# An antibody Fv against a Tsi6 family immunity protein

The site on this target, a Tsi6 family immunity protein from Gammaproteobacteria, posed a problem of mixed chemistry. Hydrophobic side chains lay on its helices beside charged and polar ones, and neighboring loops exposed backbone groups. A binder had to cover the greasy surface without stripping water from polar atoms that it could not pair.

Target sequence: MDTAQQIEWAAKQVEALPHELSWRTSVLRQLQYCQAVLSGTEPPERLEELTMGIIAVRELEGWQPEELPSTISAVQYELQQRYLPYAAKVRLGIHRRT

Starting Fv: VH: DVQLQESGPSLVKPSQTLSLTCSVTGDPFIFVLWSWIRKFPGNRLEYMGYVFYGNYIEYNPSLKSRISITRDTSKNQYYLDLNSVTTEDTATYYCANEQTGYWGQGTLVTVSA VL: DIVLTQSPATLSVTPGNSVSLSCRASQSVSHKLHWYQQKSHESPRLLIKAASLRESGIPSRFSGSGSGTDFTLSINSVETEDFGMYFCQQGYGDHSTFGGGTKLEIK

All structures and effects on binding described here came from computation, and none was measured. The prefixes H: and L: mark the antibody's heavy and light chains, each numbered sequentially, and residues without a prefix belong to the target. Each candidate was made from, and compared with, the parent sequence, meaning the best design up to that point.

## The heavy-chain loops and flanking polar contacts

Candidate 1 combined H:asparagine 55 to aspartate with L:lysine 32 to serine, and its predicted affinity was far lower. In the parent sequence, H:Asn55 in CDR-H2 hydrogen-bonded to the backbone of Arg91 and paired its own backbone with that of Leu92. L:Lys32 in CDR-L1 formed a salt bridge with Glu59 and a hydrogen bond to the Arg58 backbone. Aspartate lacks the donor group of asparagine, and serine has neither the charge nor the reach of lysine. Either change could have been costly, but the complex could not be modelled with confidence, and both were dropped.

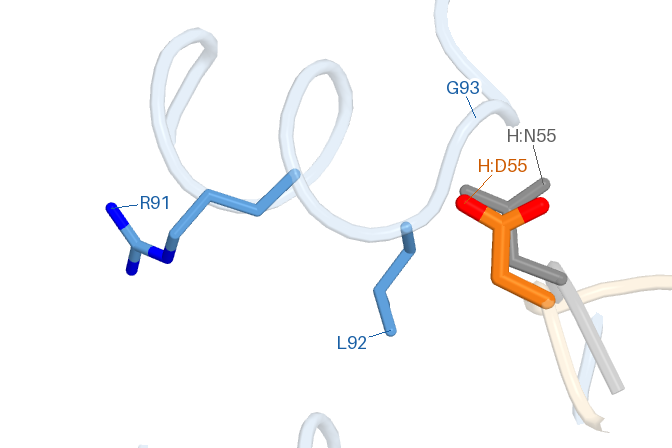
H:asparagine 55 to aspartate near Arg91, Leu92 and Gly93, with the old side chain in gray, the new one in orange and target residues in blue. Dashes in these pictures mark polar contacts in a single prediction; the discussion ignores those that don't recur across predictions.

Candidate 2, H:tyrosine 53 to methionine in CDR-H2, was expected to enhance affinity. The tyrosine had rested against Gln76, Tyr77 and Ile94, hydrogen-bonding to Gln76 and the Tyr77 backbone. Methionine lay against Ser73 instead, and H:Tyr56 picked up a hydrogen bond to Gln76. Meanwhile H:Asn55 lost its bond to Arg91, framework H:Arg71 its bond to Gly93, and L:Lys49 its contact with Glu61. These contacts did not readily explain the gain, although a flexible side chain may have fitted the helix better than a rigid ring. This candidate became the parent sequence.

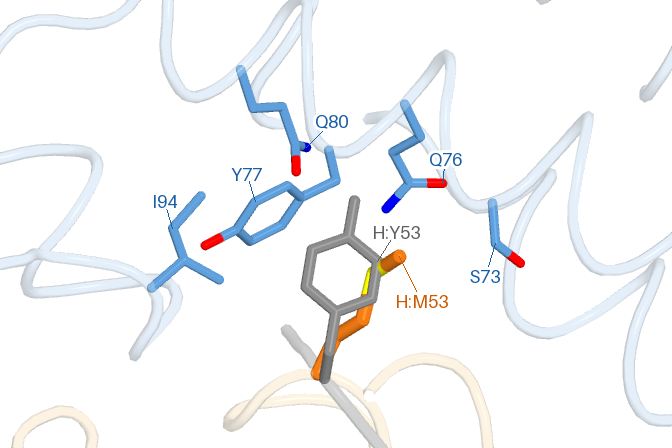
H:tyrosine 53 to methionine, shown with Ser73, Gln76, Tyr77, Gln80 and Ile94.

Candidate 3 changed H:phenylalanine 31 to isoleucine in CDR-H1, at a large predicted loss. The ring had spread across Ser73, Ala74 and Tyr77, whereas isoleucine only grazed Ser73. The bond from H:Tyr56 to Gln76 also disappeared. Hydrophobicity alone was apparently insufficient here, since the shorter, branched side chain could not cover the same stretch of helix. Phenylalanine stayed.

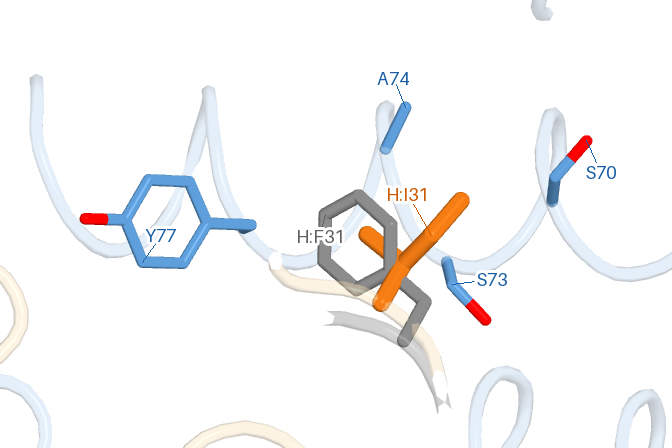
H:phenylalanine 31 to isoleucine beside Ser70, Ser73, Ala74 and Tyr77.

In candidate 4, H:tyrosine 50 to glutamate and L:aspartate 94 to glutamine together were expected to reduce affinity greatly. H:Tyr50 in CDR-H2 had leaned on Ile54, and glutamate exchanged that contact for a salt bridge with Arg58. Position L:94 in CDR-L3 only brushed Arg58 before and after. H:Met53 also left Ser73, and H:Tyr56 lost its bond to Gln76. The salt bridge probably did not repay the loss of nonpolar cover, though the two mutations were not separated. Neither was kept.

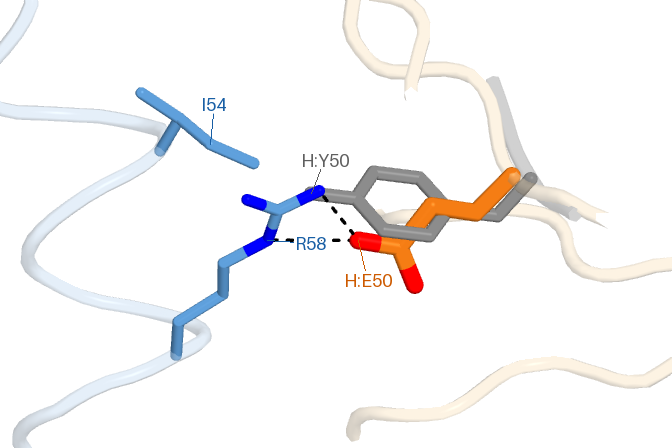
H:tyrosine 50 to glutamate, with Ile54 and Arg58.

Predicted affinity was also much lower for candidate 5, which paired H:isoleucine 30 to valine with H:tyrosine 56 to glycine. H:Ile30 in CDR-H1 had made only slight contact with Tyr77. H:Tyr56 in CDR-H2 had covered Thr51 and Ile54 while hydrogen-bonding to Gln76 and the Leu50 backbone. Neither replacement held a steady contact, and H:Gln99 came away from Val57. New contacts from H:Gly54 to Leu92 and from H:Ser74 to Arg97 evidently did not compensate, and the parent sequence stood.

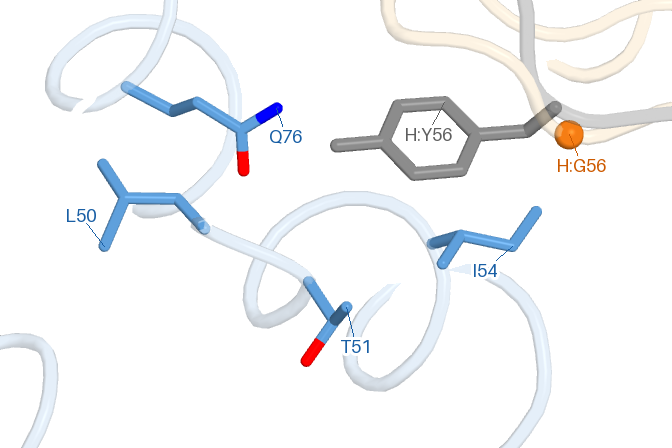
H:tyrosine 56 to glycine, shown with Leu50, Thr51, Ile54 and Gln76.

Candidate 6 carried H:isoleucine 30 to valine alone and left predicted affinity essentially unchanged. Valine, one carbon shorter, gave up the marginal contact with Tyr77 at no clear cost. This pointed to the removal of H:Tyr56 as the main source of the loss in candidate 5. Isoleucine was retained.

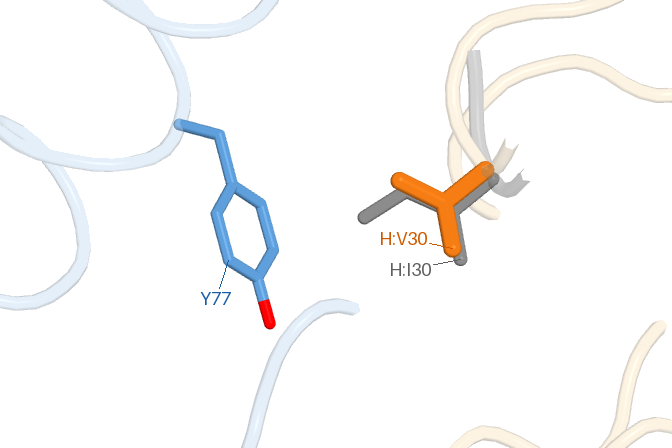
H:isoleucine 30 to valine next to Tyr77.

Candidate 7, H:tyrosine 56 to phenylalanine, brought neither a predicted gain nor a loss. Without the hydroxyl, the hydrogen bonds to Leu50 and Gln76 vanished, but the ring still lay on Thr51 and Ile54, and L:Lys49 returned to Glu61. Set beside the glycine result, this suggested that the ring's packing mattered more than the hydrogen bonds. The parent sequence kept its tyrosine.

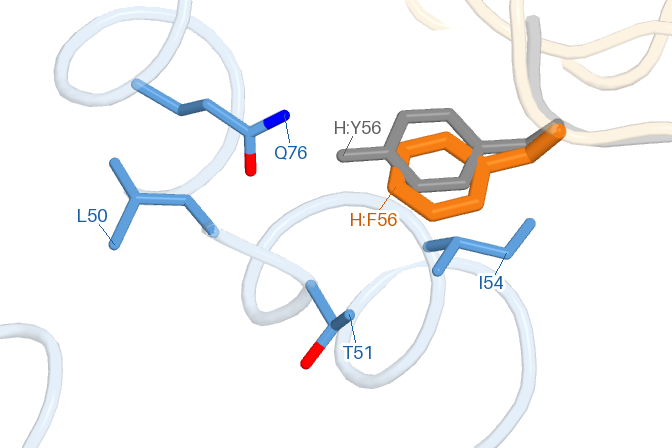
H:tyrosine 56 to phenylalanine among Leu50, Thr51, Ile54 and Gln76.

Candidate 8 introduced H:phenylalanine 29 to glutamine, H:phenylalanine 52 to isoleucine and H:tyrosine 56 to arginine, and the result was a large predicted loss. H:Phe29 in CDR-H1 had no stable target contact, but H:Phe52 in CDR-H2 had covered Gly53, Ile54 and Val57, and H:Tyr56 had also lain on Ile54. No reliable binding pose emerged, so the new contacts were unknown. Removing both rings from this patch was a plausible cause, and all three mutations were discarded.

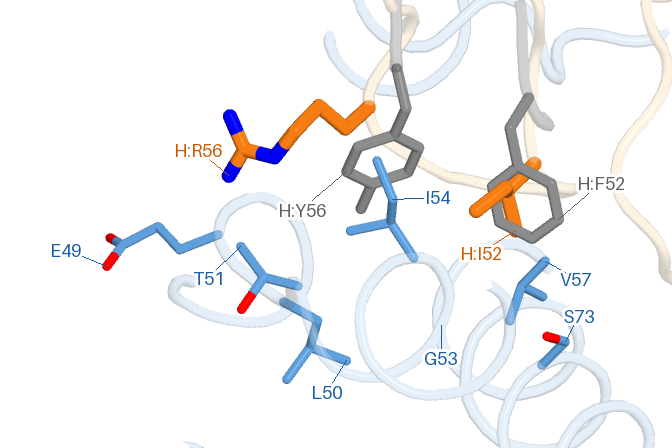
H:phenylalanine 52 to isoleucine and H:tyrosine 56 to arginine, near target residues including Thr51, Gly53, Ile54 and Val57.

With H:phenylalanine 29 to asparagine and H:phenylalanine 52 to tyrosine, candidate 9 had higher predicted affinity. Position H:29 still made no lasting contact. H:Tyr52 preserved the packing on Gly53, Ile54 and Val57 and added hydrogen bonds to Ser73 and the Gly53 backbone. H:Asn55 recovered its bonds to Arg91 and Leu92, and L:Lys49 touched Glu61, while H:Tyr56 lost its bonds to Leu50 and Gln76. A hydroxyl that found partners without displacing the ring was an attractive explanation, but an indirect effect of H:Asn29 could not be excluded. Both mutations entered the parent sequence.

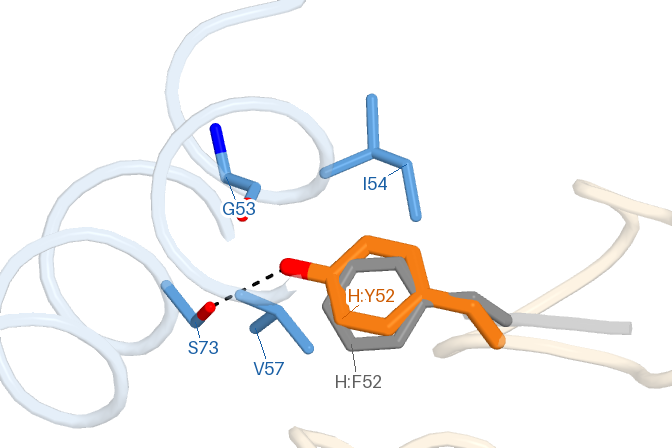
H:phenylalanine 52 to tyrosine, with Gly53, Ile54, Val57 and Ser73.

## The light chain and the stretch from Arg58 to Trp63

For candidate 10, L:tyrosine 92 to arginine in CDR-L3, predicted affinity stayed about level. Tyrosine had skimmed Arg58, and arginine merely skimmed Glu59, forming no salt bridge despite the opposite charge. L:Lys32 added contacts with Glu59, and H:Ser74 hydrogen-bonded to Arg97, without a net benefit. The position seemed too peripheral for its charge to matter, and the mutation was not adopted.

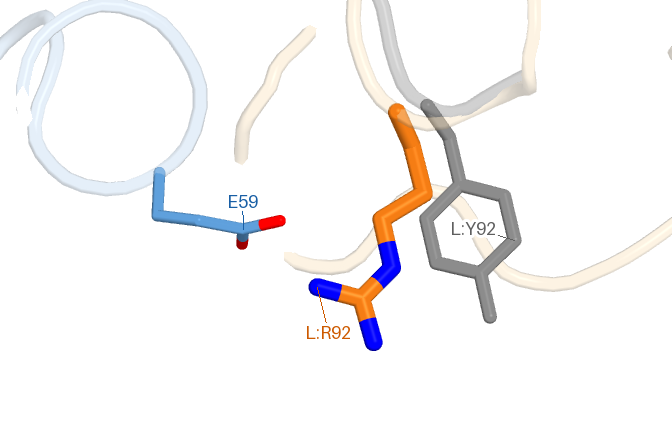
L:tyrosine 92 to arginine beside Glu59.

Candidate 11 joined H:isoleucine 57 to threonine, L:histidine 31 to phenylalanine and L:leucine 53 to glutamine, giving a predicted gain. Position H:57 in CDR-H2 had no steady target contact in either form. In CDR-L1, histidine had scarcely reached Glu61 and Trp63, whereas phenylalanine settled against Gly62 and Trp63. In CDR-L2, glutamine kept leucine's contact with Gly62 and added a hydrogen bond to its backbone. L:Lys32 gained a bond to the Glu59 backbone, and H:Gln99 lost its packing on Val57. Glycine leaves the backbone accessible, which may have suited both a flat ring and an amide. No mutation could be credited alone, and all three passed into the parent sequence.

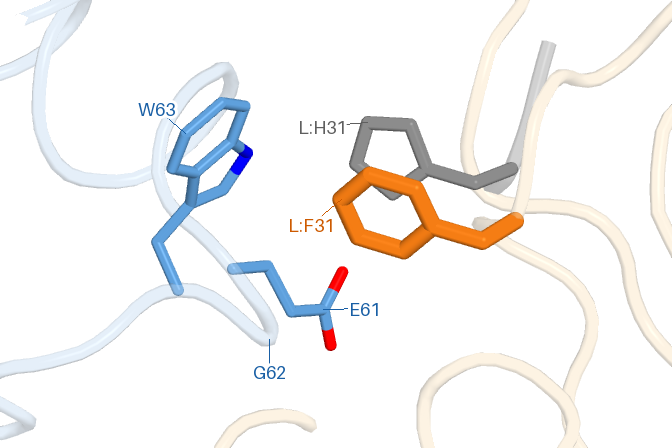
L:histidine 31 to phenylalanine, shown with Glu61, Gly62 and Trp63.

## The CDR-H2 turn and contacts across both chains

Candidate 12 made three adjacent mutations, H:methionine 53 to leucine, H:glycine 54 to tyrosine and H:asparagine 55 to glutamine, which were expected to reduce affinity. Leucine kept methionine's contact with Tyr77 but not with Ser73. Where glycine had lightly touched the target, tyrosine packed against Gln76, Gln80 and Ile94 and hydrogen-bonded to both glutamines. H:Gln55, however, held none of asparagine's contacts with Arg91, Leu92 and Gly93. H:Phe31 and H:Tyr52 gained contacts around Ser73, but H:Ile30 left Tyr77, H:Tyr50 left Ile54 and L:Lys32 lost its bond to Arg58. The bulkier turn may have shifted the whole interface, and it was not kept.

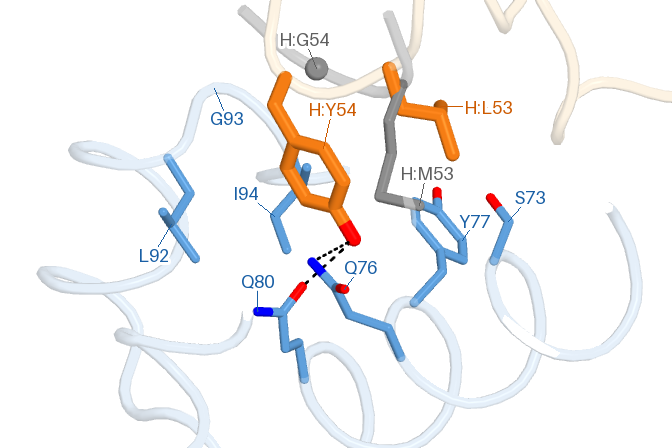
H:glycine 54 to tyrosine and H:methionine 53 to leucine, near target residues including Ser73, Gln76, Tyr77, Gln80 and Ile94.

A large predicted loss followed in candidate 13 from H:tyrosine 50 to glutamine, L:phenylalanine 31 to isoleucine and L:lysine 32 to isoleucine. These removed the rings lying on Ile54 and on Gly62 and Trp63, along with the amine that paired with Glu59 and nearby backbone. The model gave no trustworthy placement of the antibody, so the loss could not be apportioned. The parent sequence was unchanged.

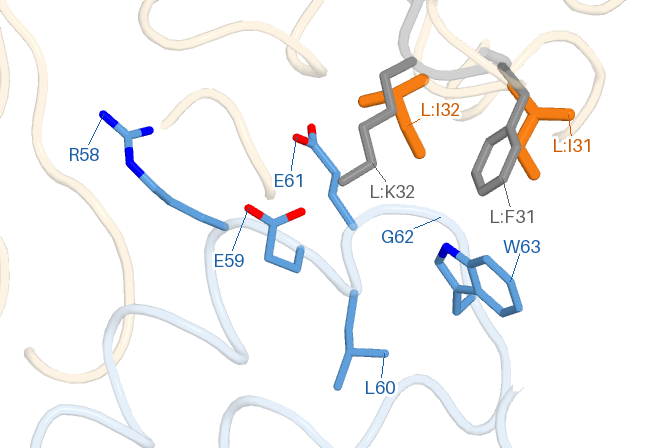
L:lysine 32 to isoleucine and L:phenylalanine 31 to isoleucine, along the target from Arg58 to Trp63.

Candidate 14, with L:phenylalanine 31 to methionine and L:histidine 34 to tyrosine in CDR-L1, showed no clear change in predicted affinity. Methionine did not maintain the ring's contacts with Gly62 and Trp63, tyrosine lay against Glu61 as histidine had, and L:Lys32 lost its bond to the Glu59 backbone. Either L:Phe31 contributed less than its contacts implied, or L:Tyr34 offset its removal. Neither mutation was carried forward.

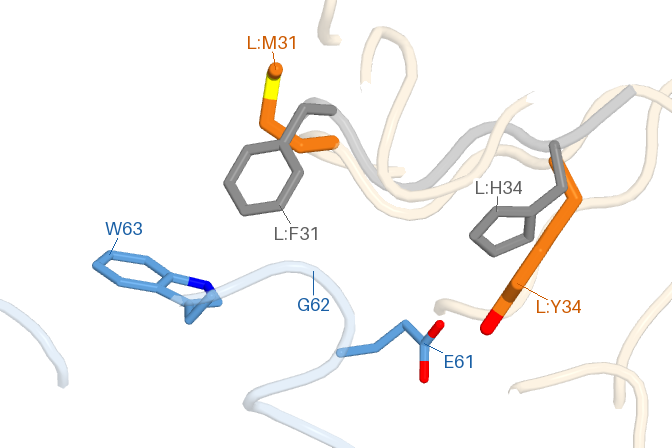
L:phenylalanine 31 to methionine and L:histidine 34 to tyrosine, with Glu61, Gly62 and Trp63.

Candidate 15 comprised H:tyrosine 50 to alanine, H:asparagine 55 to aspartate and H:glutamine 99 to tyrosine, and was expected to reduce affinity sharply. Alanine removed the ring from Ile54, aspartate brought a negative charge to the position facing the Arg91 and Leu92 backbone, and tyrosine added bulk where H:Gln99 in CDR-H3 had just grazed Val57. The pose was too uncertain to interpret. The first two changes echoed earlier losses at those positions, though always in combination, and the set was discarded.

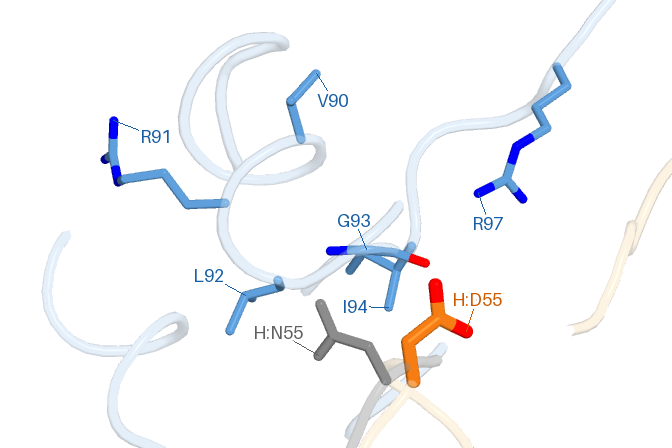
H:asparagine 55 to aspartate, near target residues including Val90, Arg91, Leu92 and Gly93.

Candidate 16 changed H:methionine 53 to proline, and predicted affinity was far lower. Methionine had rested on Ser73 and Tyr77, while proline only brushed Leu92 and Ile94. H:Gly54 formed a backbone bond with Leu92 and H:Tyr56 one with the Leu50 backbone, but H:Asn55 lost its packing on Gly93. Proline probably both left the helix uncovered and constrained the turn, so methionine remained.

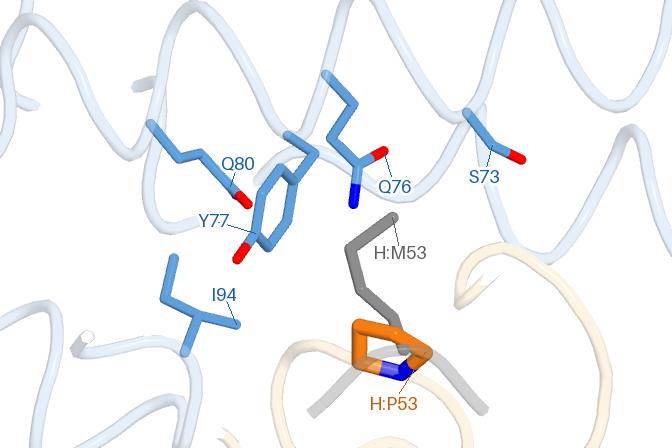
H:methionine 53 to proline, shown with Ser73, Gln76, Tyr77, Gln80 and Ile94.

## The interface as a whole

Candidate 11 was the best design overall, with a confidently modelled interface and much higher predicted affinity than the starting Fv. It differed from the start by H:Asn29, H:Tyr52, H:Met53, H:Thr57, L:Phe31 and L:Gln53.

Final Fv: VH: DVQLQESGPSLVKPSQTLSLTCSVTGDPNIFVLWSWIRKFPGNRLEYMGYVYMGNYTEYNPSLKSRISITRDTSKNQYYLDLNSVTTEDTATYYCANEQTGYWGQGTLVTVSA VL: DIVLTQSPATLSVTPGNSVSLSCRASQSVSFKLHWYQQKSHESPRLLIKAASQRESGIPSRFSGSGSGTDFTLSINSVETEDFGMYFCQQGYGDHSTFGGGTKLEIK

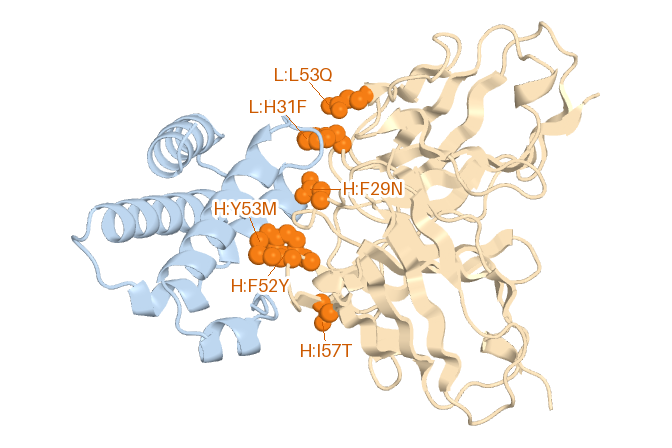
The whole final complex, with the target in pale blue, the binder in pale orange and side chains that differ from the start as orange spheres.

The predictions favored aromatic cover on the target's helices. H:Tyr50, H:Tyr52 and H:Tyr56 gathered around Ile54, with H:Leu33 on Val57, while H:Phe31 spanned Ser73, Ala74 and Tyr77. A hydroxyl appeared useful at H:52, where it reached Ser73, and dispensable at H:56. At H:53, flexible methionine was preferred to tyrosine or proline.

Around this core, the predictions favored polar groups matched to the target's backbone and charges: H:Asn55 at Arg91 and Leu92, L:Lys32 at Arg58 and Glu59, and L:Gln53 at Gly62. Support for these came from combined mutations, so their individual worth remained uncertain. Positions H:30, L:31 and L:92 tolerated some change. The changes to avoid, by these predictions, were replacing the central rings with small, branched or charged side chains, crowding or stiffening the CDR-H2 turn, and giving up established packing for a new salt bridge or hydrogen bond.